Biochemist: How does a binder cover greasy side chains flanked by charges while also satisfying an exposed strand's backbone? That is the problem posed by this tail assembly chaperone from Lewinellaceae.

The target is: MSQLSDAEIAEAATAVRRGMEVYVHREHGRMLVADDPERNVRADPEVFEIIMQTVSTDPDAYVHIERMPTDQAIQVMRDFTDRVRNQELWQNLSYALKRPRPFRTFKDELSKFPKNYERWRDFRQSRYEDYVRRSLQEG

The starting 83-residue minibinder is: MSELERAKRRFKAALREFLARSVAYHVSVRPLSDGSGVSLETSIRPRAGLSESSLSPAERAAVRELQEAARNLQRVIDERRRQ

Modelled complex:
């Protein structure tokens, strides 16, 4: 099991939310984070290869914390929506989740309510931290 | 070879050397999200609870070179943005 501190878990969670590749060594806990050039055209392919060469030397020694699946990320938004007490915002967020671009529409509706937007950011971060912890336990 | 390409090569060589020498630091490398495409954000942070006294001279040298190479690369990137 990884021995990452709460601060290190939060750092990994932020990286995962940004769509970065995160690798954590099972024994000593070193974390390697980089963008995959196949998913981010601005990422340097050689930097990614350098990091992957390190991981591939002993691939069983690293936990790869994958991107959160889209359906799971949408569930995080639904769980937050269920906690909203303002009925108008609740209805608008519920509708946003059914639109073709749910992440964008959800964010746009929340941006109109600054206090709820701050609560969303904290809620989202906590859920990504839980996801990272589960990934480290199951890896 | 341009100054930017030299700075990139130095950074990559430093990263390889560091990763071969030390497990004492987390490393994160990403492009800046502002769309510049040239800028990098490099984070090199000690693992929680690690004592500097546990580092060999070779490890300390490798960390220092990676930090310096990353700072130099960022400087070169910033100078190109102003041009």
């Amino acid at each position: 099991m990884s021995q990452l501190s709460d601060a290190e878990i939060a750092e990994a969670a932020t990286a995962v939310r940004r769509g970065m590749e995160v690798y954590v060594h099972r024994e000593h806990g070193r974390m390697l984070v980089a963008d995959d050039p196949e998913r981010n055209v601005r990422a340097d392919p050689e930097v990614f290869e350098i990091i992957m060469q390190t991981v591939s030397t002993d691939p069983d020694a690293y936990v790869h914390i994958e991107r959160m699946p889209t359906d799971q990320a949408i569930q995080v938004m639904r769980d937050f929506t269920d906690r909203v007490r303002n009925q108008e915002l609740w209805q608008n967020l519920s509708y946003a989740l059914k639109r073709p671009r749910p992440f964008r529409t959800f964010k746009d509706e929340l941006s109109k309510f600054p206090k709820n937007y701050e609560r969303w950011r904290d809620f989202r971060q906590s859920r990504y931290e839980d996801y990272v912890r589960r990934s480290l336990q199951e890896g | 070879m341009s100054e930017l390409e030299r700075a990139k090569r130095r950074f990559k060589a430093a990263l390889r050397e560091f990763l071969a020498r030390s497990v004492a630091y987390h490393v994160s490398v990403r492009p800046l999200s502002d769309g510049s495409g040239v800028s990098l954000e490099t984070s090199i942070r000690p693992r929680a609870g690690l004592s500097e006294s546990s580092l060999s001279p070779a490890e300390r040298a490798a960390v220092r070179e990676l930090q310096e190479a990353a700072r130099n690369l960022q400087r070169v990137i910033d100078e190109r943005r102003r041009q």

Structural biologist: The binder lays its first helix against target E46, V47 and I50, and pairs its first strand with target M31 and V33. Every structure and verdict here comes from computed predictions, with no affinity measured. Each variant is compared with the parent, the best design so far.

Biochemist: Is S28R, in the first strand, likely to make the binder stickier?

Structural biologist: No, it is predicted to be less sticky. Serine rests against target V33. Arginine keeps that contact and reaches target M20, but brings its positive charge near target R18. Repulsion may outweigh the added packing.

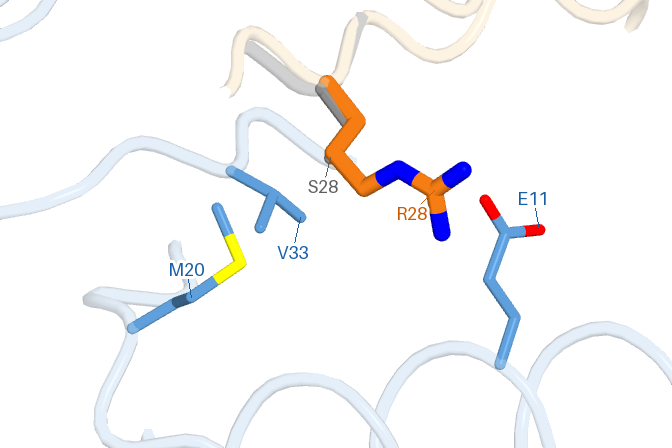
S28R beside target E11, M20 and V33, with the old side chain gray, the new one orange and target residues blue. Throughout, dashed lines are the polar contacts of just the one model drawn; a bond that most other predictions lack is treated as absent in the text.

Biochemist: How does the loop mutation R47Y alter the interaction?

Structural biologist: The predicted interaction is greatly diminished. Arginine hydrogen-bonds to the target's H28 backbone and lies against H28 and R30, whereas tyrosine only leans on H28. Binder S22 and V23 also lose their contacts there, suggesting that arginine steadies the whole corner.

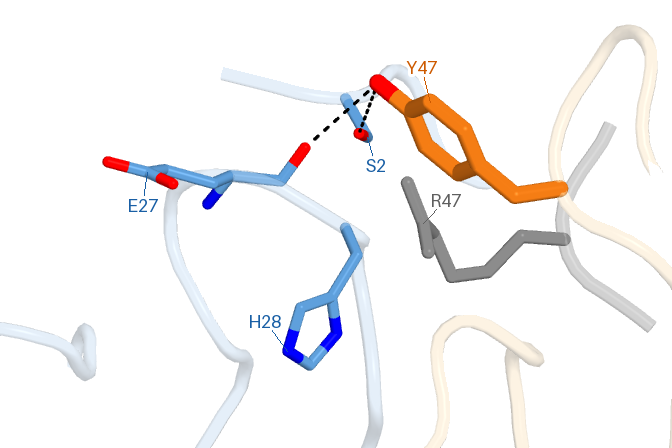
R47Y near target S2, E27 and H28, with the old binder laid onto the new pose.

Biochemist: Is it a worse binder after R16L, in the first helix?

Structural biologist: Yes, it is predicted to bind far worse. Leucine still touches target I50 but cannot replace arginine's salt bridge to E46, so packing alone seems insufficient.

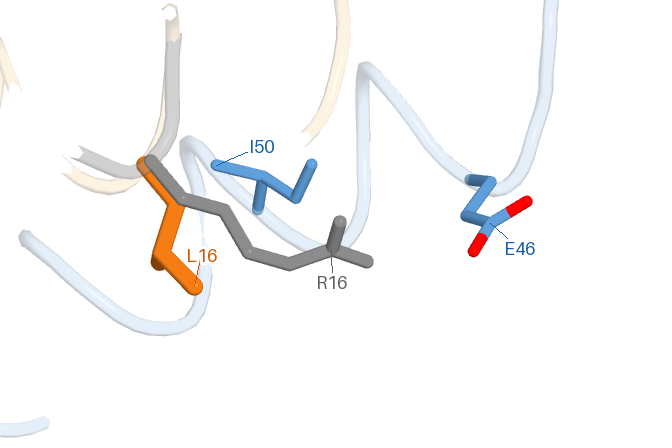
R16L beside target E46 and I50.

Biochemist: Imagine R16D instead. How would its affinity compare?

Structural biologist: Its expected affinity is far lower than the parent's. The variant has no reliable placement, so its contacts are unknown. Presumably an acid both forfeits the salt bridge and repels target E46.

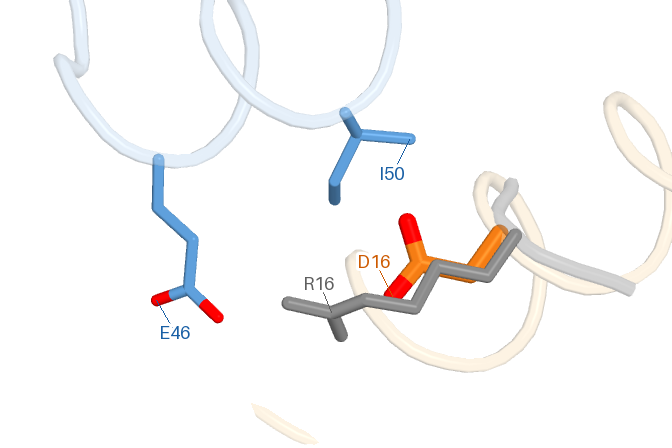
R16D laid onto the parent's pose, beside target E46 and I50.

Biochemist: Would it bind better or worse after K12Y, on the same helix?

Structural biologist: Better, by prediction, and this becomes the parent. Lysine forms salt bridges with target D44 and E46. Tyrosine gives those up, but hydrogen-bonds to D44 and packs against it while still covering E46, V47 and I50. A ring with a polar group may suit this border between acidic and greasy surface.

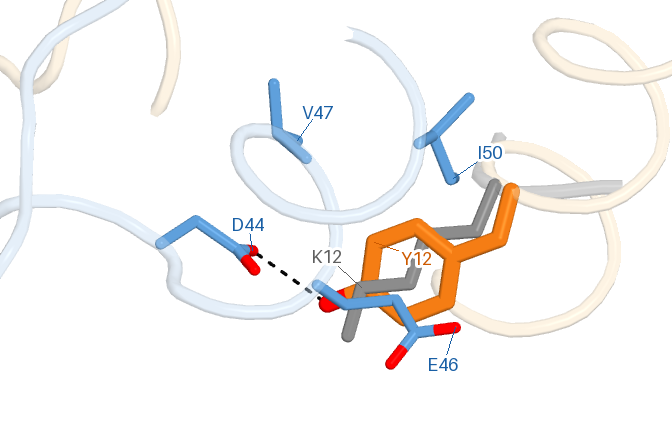
K12Y among target D44, E46, V47 and I50.

Biochemist: Does the loop variant S22V still hold on as well?

Structural biologist: Yes, and even better in the model, so it is carried forward. Both residues bond to target R30 through their backbone. Binder V23 loses its contact with that arginine, but binder L19 gains packing on target L32, I50 and I51, so the benefit may be indirect.

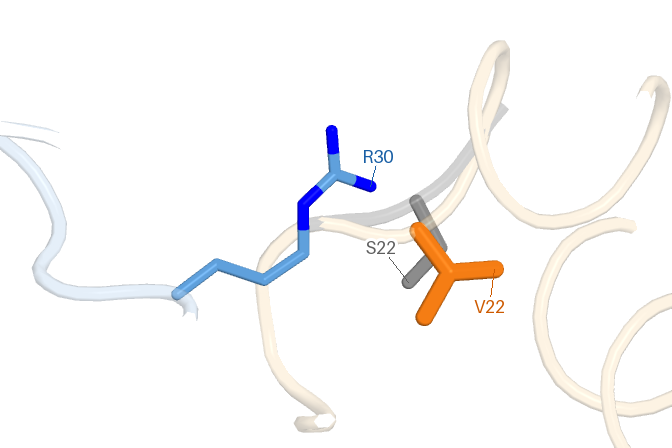
S22V beside target R30.

Biochemist: Is V23P, next door, likely to make it stickier?

Structural biologist: No, the prediction is less sticky. Proline keeps valine's contact with target H28 and adds a backbone hydrogen bond, but binder L19 comes away from target L32, I50 and I51. A stiffer loop may unseat the helix end.

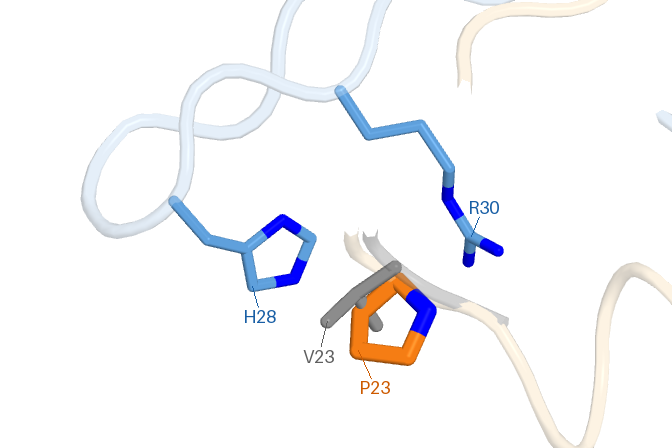
V23P near target H28 and R30.

Biochemist: What does L19W, in the first helix, do to the interaction?

Structural biologist: It sharply diminishes the computed interaction. Tryptophan retains leucine's contacts with target L32, I50 and I51 and adds packing on R30, but binder V27 loses its backbone bonds to target M31 and V33. The bulky ring probably pries the strands apart.

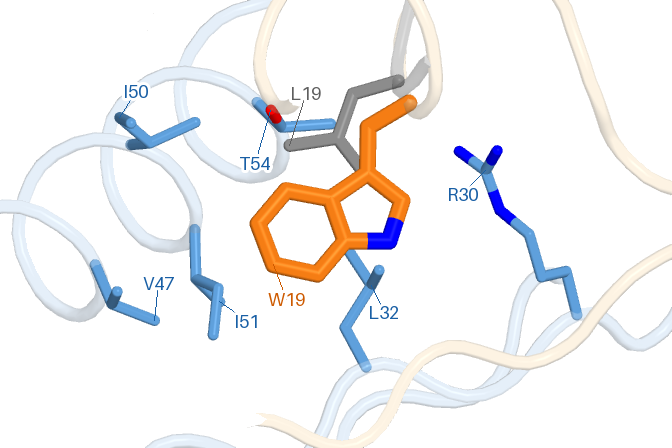
L19W among target R30, L32, V47, I50, I51 and T54.

Biochemist: Back in the loop, is R47E a worse binder than the parent?

Structural biologist: Yes, it is expected to bind worse. Glutamate finds a hydrogen bond to the target's R30 backbone, but loses arginine's bond to H28 and its packing on both residues. Like tyrosine, it apparently cannot match that combination of reach and hydrogen-bond donation.

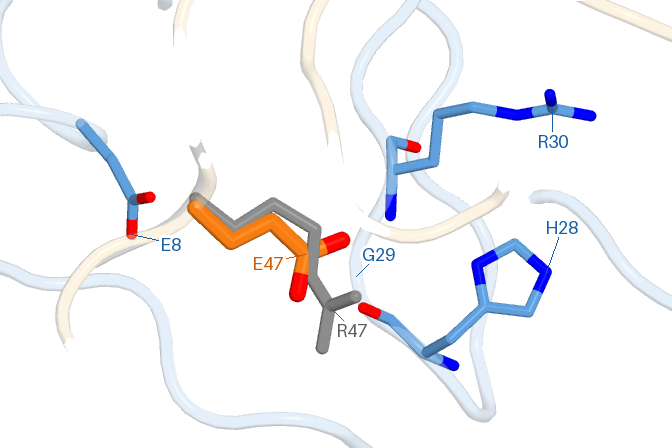
R47E near target E8, H28, G29 and R30.

Biochemist: Suppose only Y12H, in the helix, separates a variant from the parent. How does affinity compare?

Structural biologist: Predicted affinity is comparable, and tyrosine stays. Histidine preserves the hydrogen bond to target D44 and packing on E46 and I50, while binder F11 and L15 take over at target V47. Either polar ring seems to serve.

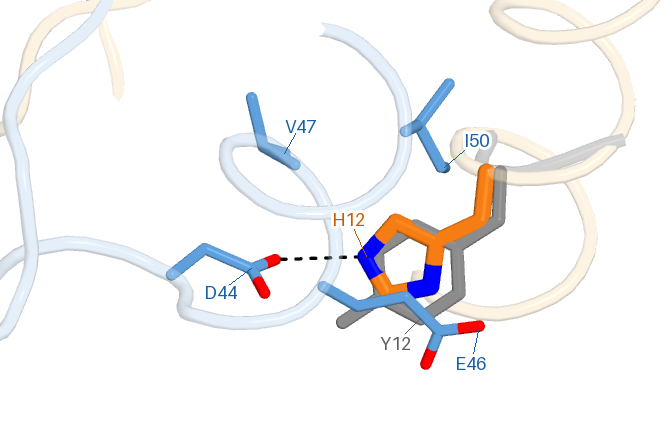
Y12H among target D44, E46, V47 and I50.

Biochemist: Would binding be better or worse after L32Q, in the binder's first strand?

Structural biologist: Neither, it is predicted to be similar. Leucine only grazes target R42 and glutamine makes no lasting contact, so little seems at stake.

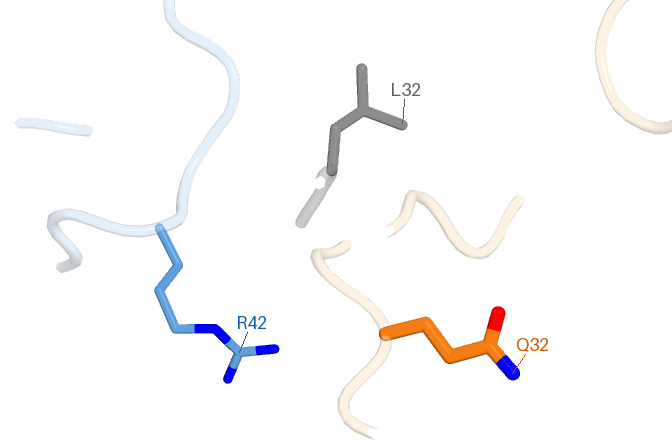
L32Q near target R42, with the old binder laid onto the new pose.

Biochemist: Does the neighboring P31L variant hold on as well as the parent?

Structural biologist: Yes, it is modelled to hold even better, and becomes the parent. Proline sits against target D35 and R42 but has no backbone NH to donate. Leucine has one, forms a backbone hydrogen bond with target D44, and packs on D44 and V47. Binder L32 also settles against target R42 and A43. Both backbone and side chain plausibly contribute.

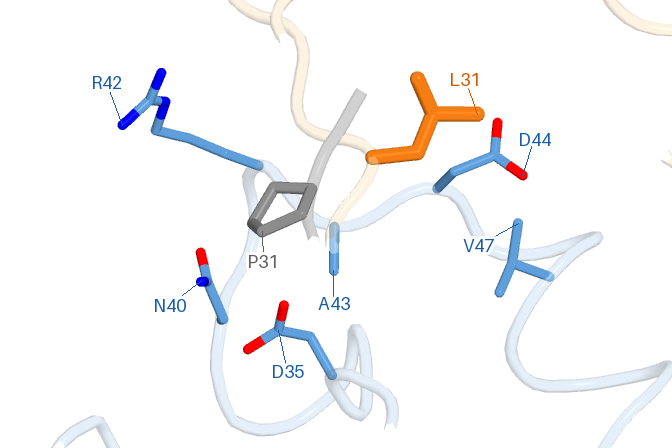
P31L among target D35, N40, R42, A43, D44 and V47.

Biochemist: Is E41N, in the second strand, likely to add stickiness?

Structural biologist: No, predicted binding is unchanged. Glutamate's salt bridge to target R18 disappears, and asparagine finds no steady partner. That charge pair appears dispensable.

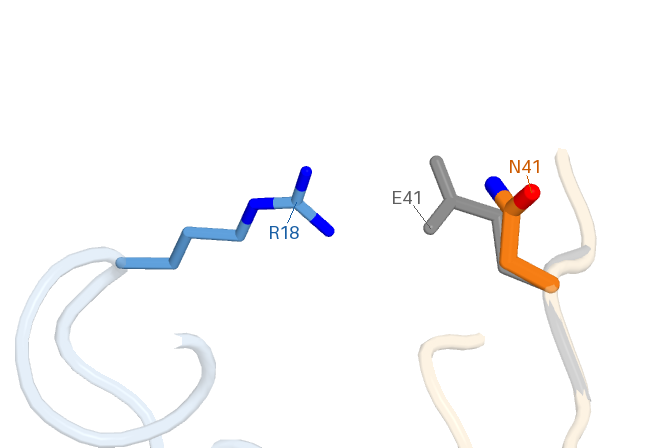
E41N near target R18.

Biochemist: How does H26N, in the first strand, alter the interaction?

Structural biologist: It leaves the computed interaction about the same. Asparagine reproduces histidine's hydrogen bonds to target E8 and the M31 backbone. These may matter more than the lost packing on target E8 and R30.

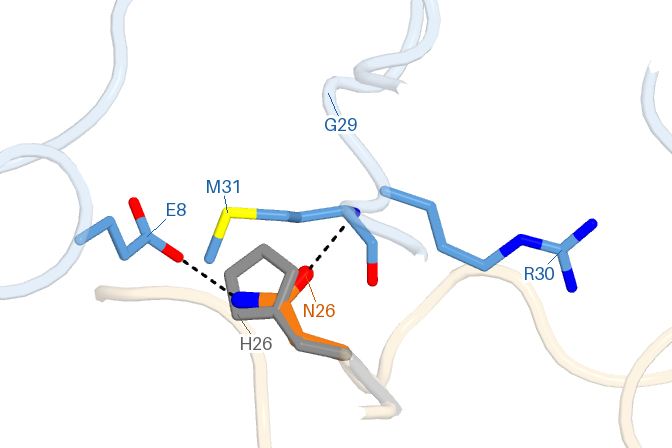
H26N beside target E8, G29, R30 and M31.

Biochemist: Is the binder worse after S33A, farther along that strand?

Structural biologist: No, it is predicted to bind about the same. The link to target R42 runs backbone to backbone, and alanine makes it just as serine does.

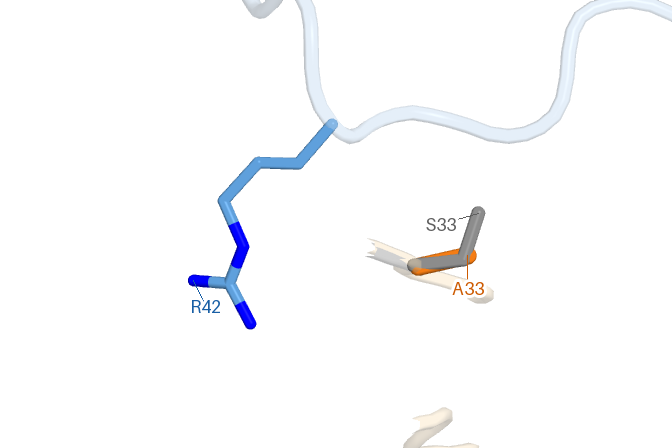
S33A beside target R42.

Biochemist: Picture the parent with just Y25F, early in that strand. Where would its affinity fall?

Structural biologist: Expected affinity is roughly unchanged. Either ring merely brushes target R30, so the hydroxyl seems to offer the interface little.

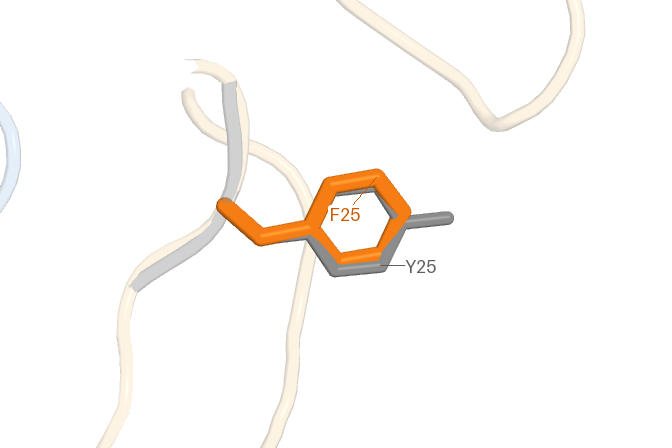
Y25F, with no target residue close enough to draw.

Biochemist: Better or worse after the loop mutation A48K?

Structural biologist: Neither, according to the prediction. Lysine keeps alanine's backbone hydrogen bond to target E8 and adds a contact with S5, without evident benefit.

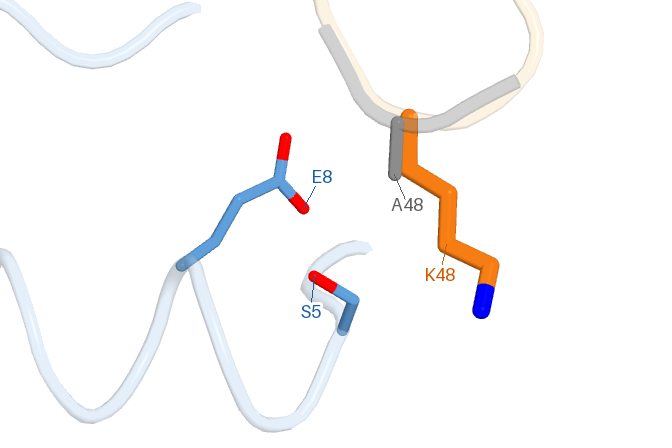
A48K beside target S5 and E8.

Biochemist: Does the helix variant L19Y keep the parent's hold?

Structural biologist: No, it is predicted to hold on less well. Tyrosine touches target L32, I50 and I51 as leucine does, yet binder V27 again loses its pairing with target M31 and V33. As with tryptophan, the ring seems too large.

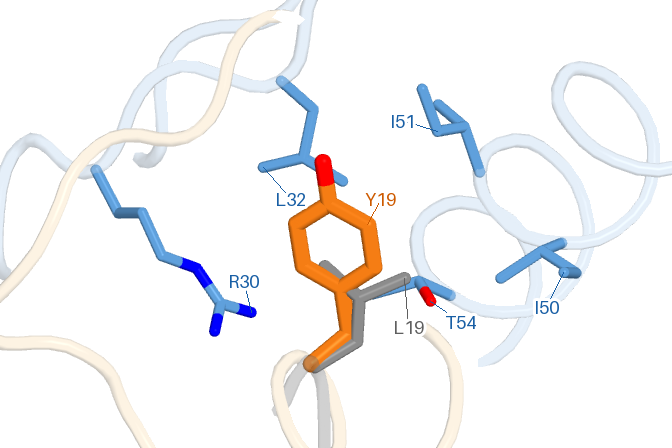
L19Y among target R30, L32, I50, I51 and T54.

Biochemist: Is V23T, in the loop, likely to be stickier?

Structural biologist: No, the model has it about unchanged. Threonine is branched like valine and rests on target H28 too, so similar shape may be enough.

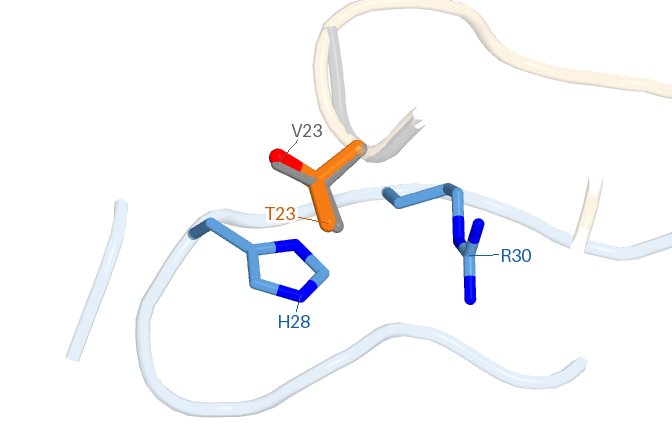
V23T near target H28 and R30.

Biochemist: Which design ranks best overall?

Structural biologist: The one carrying K12Y, S22V and P31L, which is predicted to bind far better than the start, with a confidently modelled interface.

Its sequence is: MSELERAKRRFYAALREFLARVVAYHVSVRLLSDGSGVSLETSIRPRAGLSESSLSPAERAAVRELQEAARNLQRVIDERRRQ

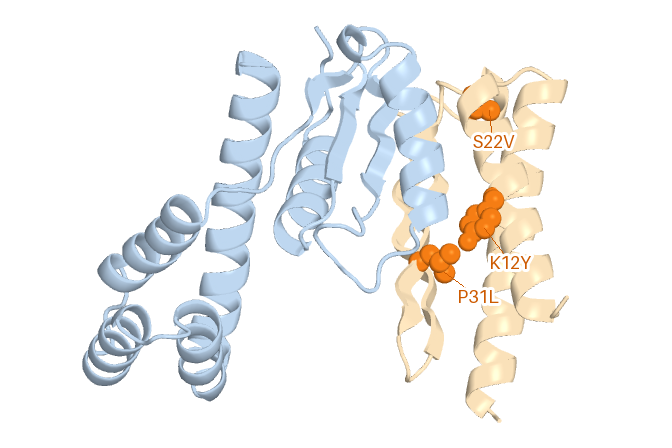
The whole final complex, target pale blue and binder pale orange, with side chains that differ from the start as orange spheres.

Biochemist: So what does this target want from a binder?

Structural biologist: On the binder's helix, the predictions favor a hydrogen-bonding ring at 12 for target D44, arginine at 16 for target E46, and leucine at 19 against target L32, I50 and I51. In the loops, they favor valine at 22, valine or threonine at 23, and arginine at 47 beside target H28.

Along the strand, they favor backbone pairing from binder V27 and V29 to target M31 and V33, extended by leucine at 31 to target D44, with histidine or asparagine at 26 for target E8. Binder positions 25, 32, 33, 41 and 48 tolerate the mutations tried. The predictions argue against large rings at 19, proline at 23 or 31, arginine at 28 near target R18, and giving up the arginine at either 16 or 47.